# A nanobody on the helical face of a hemerythrin domain

The surface covered by this nanobody was a helical face of a hemerythrin domain-containing protein from Betaproteobacteria, where acidic side chains lay among aromatic and aliphatic ones. All structures and changes in binding described here were computed, not measured.

Target sequence: MPSARIRPARPARPAAPTLPSFAALDETHRQILQILAELERLPDLLTQPAGGPEAAALAERACGFFGGAARQHHEAEETVVFPGLLEGASAELLAHVQRLQQDHHWFEEDWLEIEPHLQAVARGWRDEHLAFLRDALPEFTALQHEHIALEESLIYPEARRRTGAGALT

Starting nanobody: EVQLVESGGGLVQPGGSLRLSCAASGFTISEYSISWVRQAPGKGLEWVSYISGKLGSTNYADSVKGRFTISRDNSKNTLYLQMNSLRAEDTASYYCARRARFSRDFDVWGQGTLVTVSS

This is the structural model for those sequences.
């Protein structure tokens, strides 16, 4: 299974004015899971005569969220959470971090494929997008669930332990 | 039969350049996301770069950004990796790998091509 190398710190990047807390990271996970659960209904909405407006609203929200807050969340993990785990990390911990970094690349790849279809649904288009979304959304959802489970079961507890009392800020 | 075949590896001095090729057969390269992945001697696999299916969007590991460029020629069903400003740490076997759709798995791998960066 391929994985990306842990990124070195980049020179000249401005320091973020506010670092995320574990509470903020957890909240974004809840938001991801909530939108994914709503998206499970999207193909069915597209087949219902009266489902169009609800499908369009959901698609618009999903595009805004995955194109914005979700990306920012993954960037915060890459730049704040994961680097703090590398010093003194066991081979097993490093492998988990590498897997999670690879997942973030897969999320971006998947999103670039899915987003045009959701954008069209947001504008009211239906038929030519239903088959793709029916196939793609369950896999996108499953990968997100597996990723979050690993982060919350192993990565966030370890990161909290290294920074004390769960404070990143 | 679905296959990926890499070529273009070799010995190069630090600061030099190489261009790797990955020829696909048995499927249309623009229908899949395909990555370059490398393995340094005695190390695990490291993802290097990716090009998405029909959109052709690209992404790179931080360790190679600005030095490596992934591209493809759909008429030749071939993927490329242009590697510039090579460093000793770029020494590795380089594989192209096809991602199974919306999965964390690669379902087709090439045999690899060795790149050695040494003075």

Residues were numbered sequentially along each chain, without an antibody numbering scheme. Each design was built on, and compared with, the current lead, initially the starting nanobody.

## CDR3 and its neighbouring loops

Tyr50Phe + Phe102Ala was predicted to come out behind the starting nanobody. In CDR3, Phe102 had packed against the target's Asp110, Glu113, Ile114, Phe132, Ala136 and Glu139, whereas alanine only grazed Glu139. The pose shifted, and Phe50 in CDR2 kept tyrosine's contact with the target's Glu109 while adding Leu112. Loss of the large ring at 102 was the likelier cause.

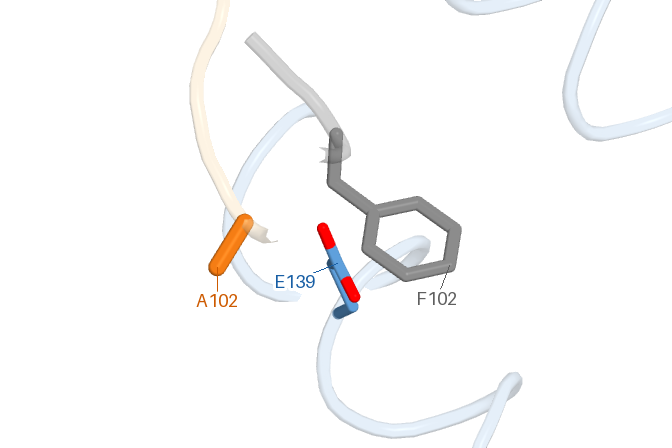
Phe102Ala near the target's Glu139, with the old binder laid onto the new pose, the old side chain gray, the new one orange and target residues blue. These views use one predicted model apiece and draw its polar contacts as dashes; some don't hold up in repeat predictions, and the text doesn't count them.

With Ser35Glu + Arg104Tyr + Phe106Met present, the modelled hold on the target loosened, and no reliable pose emerged. In CDR3, Arg104 had formed salt bridges with the target's Asp103 and Glu146, which tyrosine could not replace. The binder's Phe106 had rested on the target's Trp106, which Ser35 in CDR1 also brushed. Any of these mutations could have been responsible.

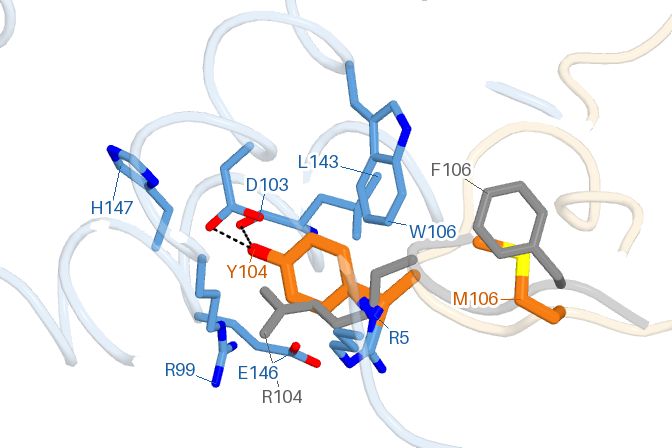
Arg104Tyr + Phe106Met, with target residues including Asp103, Trp106, Leu143 and Glu146.

Glu31Asp + Ser57Thr + Ala100Lys seemed to enhance predicted affinity, and this design became the current lead. Positions 31 in CDR1 and 100 in CDR3 made no lasting target contact before or after, and position 57 in CDR2 lost its faint touch on Leu112. The contacts did not explain the gain.

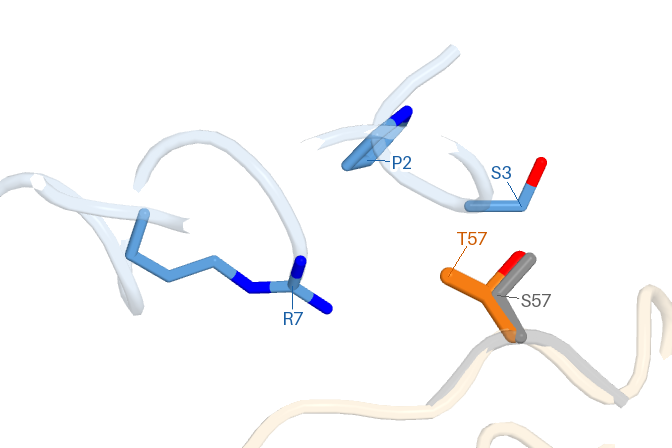
Ser57Thr with the target's Pro2, Ser3 and Arg7, the old binder laid onto the new pose.

Thr57Ile + Phe102Ile + Arg104Gln was expected to fall far behind the current lead, and it could not be placed with confidence. Position 57 had no steady contact to lose. The CDR3 mutations, however, removed both the ring lying against the target's Ile114 and Phe132 and the charge paired with Asp103 and Glu146, a plausible double cost.

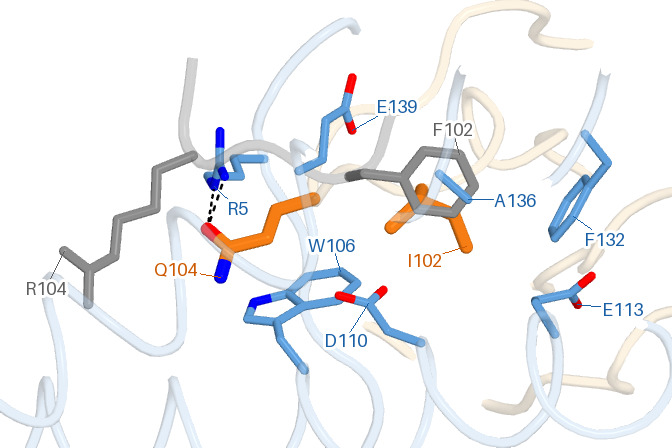
Phe102Ile + Arg104Gln, with target residues including Trp106, Asp110, Glu113, Phe132 and Glu139.

## CDR2 and the helix bearing His105 and Glu109

Once Ser33Ala + Leu55Asn + Asn59Pro was introduced, the predicted grip tightened, and all three were carried forward. The pose shifted. In CDR1, Ala33 packed against the target's Glu109 where serine had made a hydrogen bond, and in CDR2, Asn55 kept leucine's contact with Leu112. Pro59 settled against the target's His105, which asparagine had only skimmed. Its rigid ring may have suited the histidine, although its contribution was not isolated.

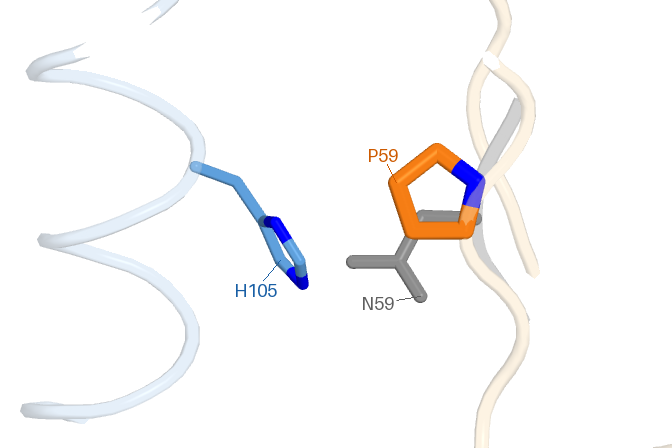
Asn59Pro beside the target's His105, with the old binder laid onto the new pose.

Tyr50Phe + Ser52Asn appeared to leave computed affinity about intact and was not adopted. Phe50 gave up tyrosine's hydrogen bond to the backbone of the target's His105, but packed on Gln102 as well as His105 and Trp106. Asn52 took over that backbone bond and packed against Glu109, to which serine had been hydrogen-bonded, while Ala33 lost its Glu109 contact. These exchanges may have roughly cancelled.

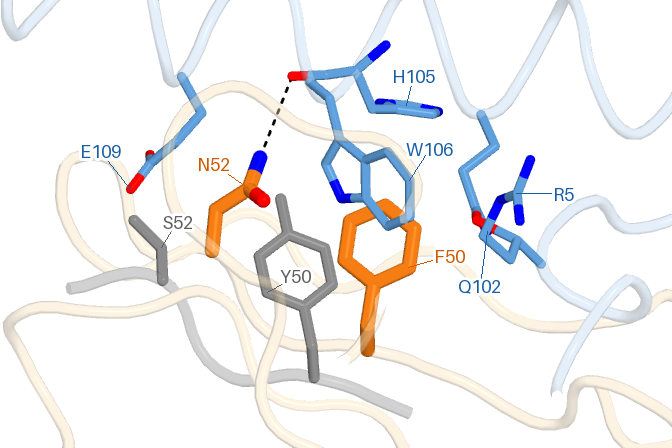
Tyr50Phe + Ser52Asn, with target residues including Gln102, His105, Trp106 and Glu109.

Ser52Gly + Arg99Lys was predicted to trail the current lead. In CDR3, Lys99 preserved arginine's packing on the target's Trp106 and its salt bridge to Asp110. Gly52, having no side chain, lost the hydrogen bond to Glu109. That was the more visible cost, and a new salt bridge from the binder's Lys54 to the target's Glu113 apparently did not compensate.

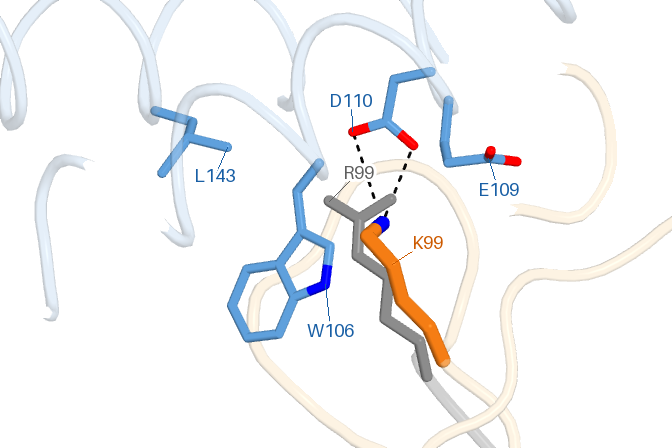
Arg99Lys with the target's Trp106, Glu109, Asp110 and Leu143.

With Ala33Ser + Asn55His + Arg104Gln in place, the modelled hold loosened greatly. Ser33 regained a hydrogen bond to the target's Glu109 and His55 stayed against Leu112, but the binder's Ser52 and Gly53 lost their bonds to Glu109. Neutral Gln104 merely packed on Glu146, without arginine's salt bridges to that residue and Asp103. The lost charge pairing probably mattered, alongside the disturbance in CDR2.

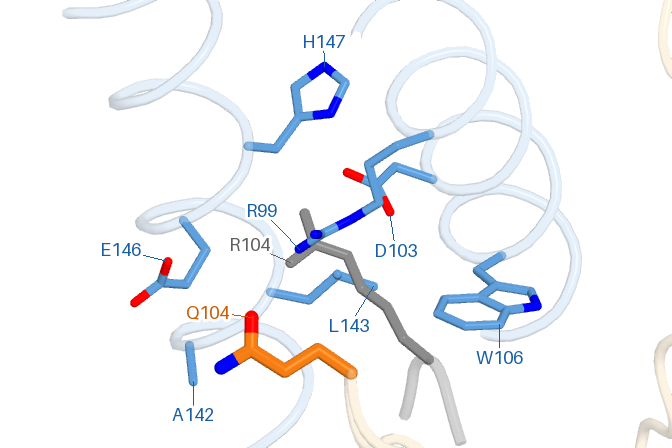
Arg104Gln, with target residues including Arg99, Asp103, Leu143 and Glu146.

Tyr50Phe + Ser52Asn + Arg101Lys seemed to raise predicted affinity, making this design the current lead. Phe50 and Asn52 repeated their earlier rearrangement around the target's His105. In CDR3, Lys101 kept arginine's salt bridge to the target's Glu113 and also packed against it. Because the CDR2 pair alone had been roughly neutral, the gain pointed to Arg101Lys, at least in this background. The flexible lysine chain perhaps lay more closely along the glutamate.

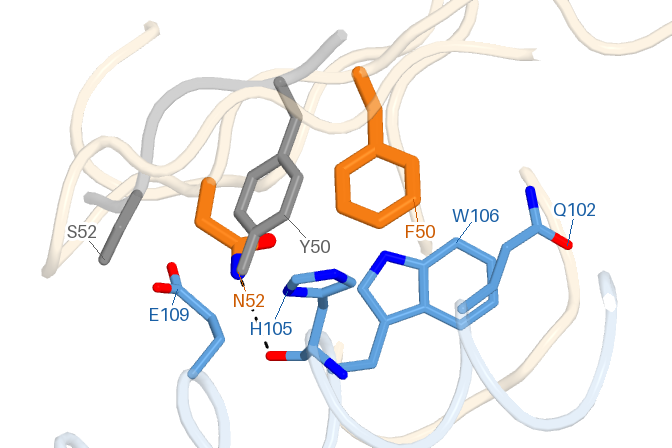
Tyr50Phe + Ser52Asn with the target's Gln102, His105, Trp106 and Glu109.

## The loops around Trp106, Asp110 and Glu113

Asn52Gly + Phe102Met was expected to come out far behind the current lead. Gly52 forfeited the hydrogen bond to the backbone of the target's His105 and scarcely reached Glu109. Met102 retained much of phenylalanine's packing but lost the target's Ala136, and the binder's Lys101 no longer packed on Glu113. A flexible thioether may have filled this site less well than a flat ring, though the glycine could equally have contributed.

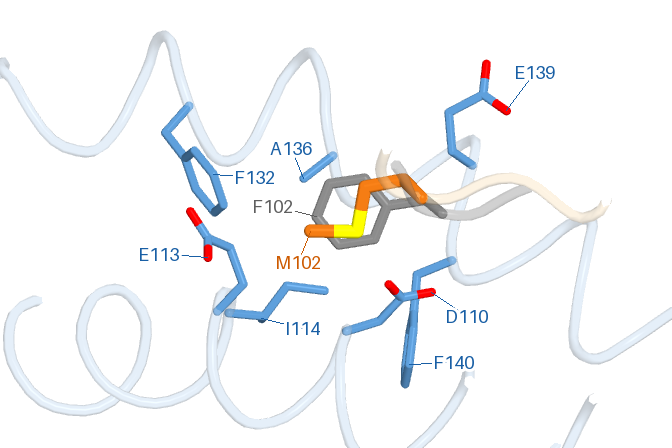
Phe102Met, with target residues including Asp110, Glu113, Ile114, Ala136 and Glu139.

When Tyr32Lys + Arg99Ile + Phe102Tyr was present, the predicted hold weakened sharply, leaving no dependable pose. Tyr32 in CDR1 had only brushed the target's Glu109. Isoleucine could not reproduce the salt bridge from the binder's Arg99 to Asp110, and tyrosine added a hydroxyl to a closely surrounded ring. Without a pose, these possible costs could not be told apart.

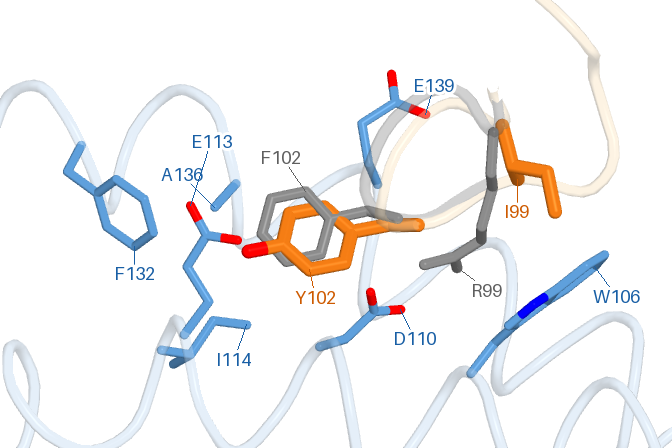
Phe102Tyr + Arg99Ile laid onto the earlier design's pose, with target residues including Trp106, Asp110, Ile114 and Phe132.

Ile34Met + Asp105Leu appeared to enhance computed affinity, and both mutations joined the current lead. Neither position 34 in CDR1 nor 105 in CDR3 touched the target steadily, before or after, so contacts offered no explanation. Removing a negative charge from a binder facing an acidic surface may have helped.

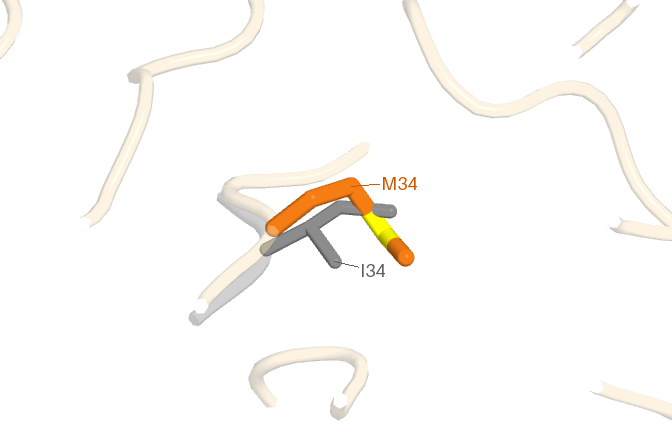
Ile34Met, with no target residue close enough to be drawn.

Pro59Asn + Phe102Arg + Arg104Asn was predicted to fall behind the current lead. Asn59 still packed on the target's His105. Arg102 formed salt bridges with Glu113 and Glu139 but lost phenylalanine's packing on Ile114 and Phe132, while Asn104 kept only Leu143 and gave up the bridges to Asp103 and Glu146. The new charge pairs apparently did not repay the combined losses.

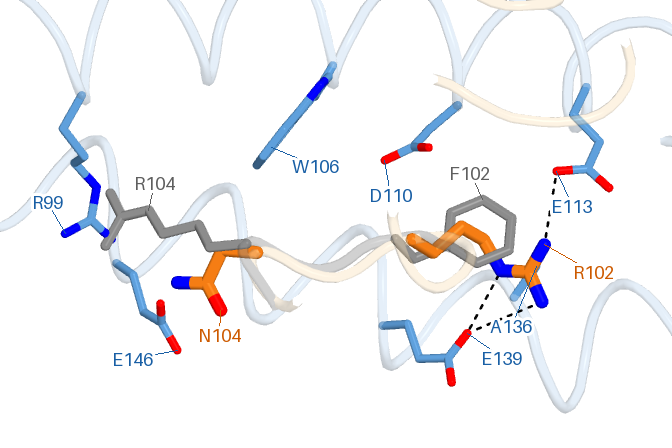
Phe102Arg + Arg104Asn, with target residues including Asp110, Glu113, Glu139 and Glu146.

With Phe50Leu + Asn52Asp + Arg99Phe, the modelled grip loosened markedly. The binder took a different pose, in which none of these positions held a steady contact. Gone were the ring against the target's Gln102, His105 and Trp106, the backbone hydrogen bond to His105 and the salt bridge to Asp110. In the former pose, Asp52 would also have placed a like charge beside the target's Glu109.

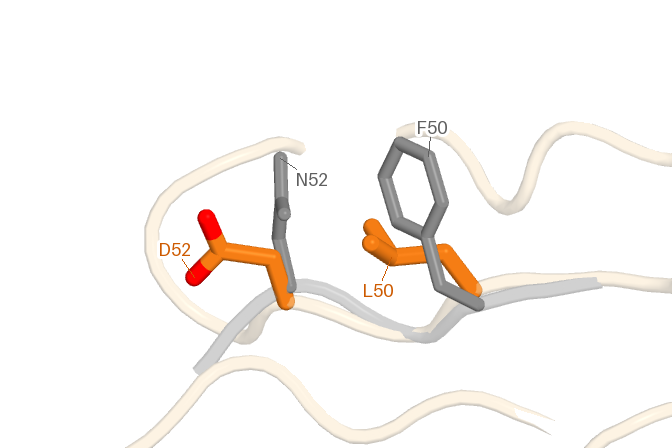
Asn52Asp + Phe50Leu, with the old binder laid onto the new pose and no target residue close enough to be drawn.

Asn52Ser + Arg99Glu + Lys101Pro seemed to diminish predicted affinity severely, and no credible pose was found. Serine had served at 52 in earlier leads, which cast suspicion on CDR3. Glu99 reversed the charge that had paired with the target's Asp110, and Pro101 removed the partner of Glu113 while constraining the loop.

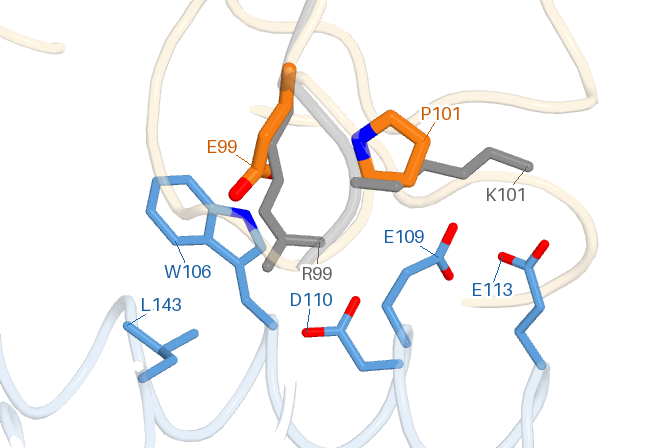
Arg99Glu + Lys101Pro laid onto the earlier design's pose, with target residues including Trp106, Glu109, Asp110 and Glu113.

## The interface as a whole

The best design was the lead established by Ile34Met + Asp105Leu, which also carried Glu31Asp + Ser33Ala + Tyr50Phe + Ser52Asn + Leu55Asn + Ser57Thr + Asn59Pro + Ala100Lys + Arg101Lys. It was predicted to bind far better than the starting nanobody, with a confidently modelled interface.

Final nanobody: EVQLVESGGGLVQPGGSLRLSCAASGFTISDYAMSWVRQAPGKGLEWVSFINGKNGTTPYADSVKGRFTISRDNSKNTLYLQMNSLRAEDTASYYCARRKKFSRLFDVWGQGTLVTVSS

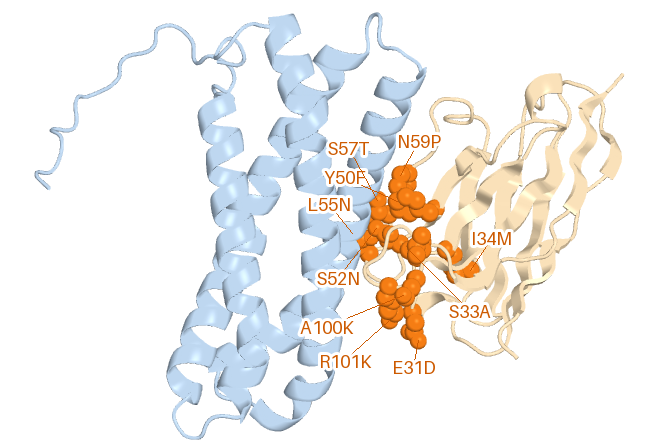
The final complex, with the target pale blue, the binder pale orange and side chains that differ from the start as orange spheres.

The predictions favored a CDR3 that combined an aromatic ring with positive charges. The binder's Phe102 covered the target's Ile114, Phe132 and Ala136 and the acidic residues around them. Its Arg99 paired with the target's Asp110, Lys101 with Glu113, and Arg104 with Asp103 and Glu146, despite lying near the target's own Arg99. The target's Trp106 was met by the binder's Phe50, Arg99, Arg104 and Phe106.

In CDR2, the predictions favored an aromatic ring at 50, a small neutral hydrogen-bonding side chain at 52 and, more tentatively, Pro59 against the target's His105. The backbone of the binder's Gly53 and Lys54 bonded to Glu109, while framework Trp47 packed on the target's Gln98 and Gln102.

The changes to avoid were replacement of the binder's Phe102, loss of positive charge at 99, 101 or 104, and glycine or aspartate at 52. Every design containing one of these was predicted to bind less well, although each carried other mutations, so no single substitution was shown to be the cause.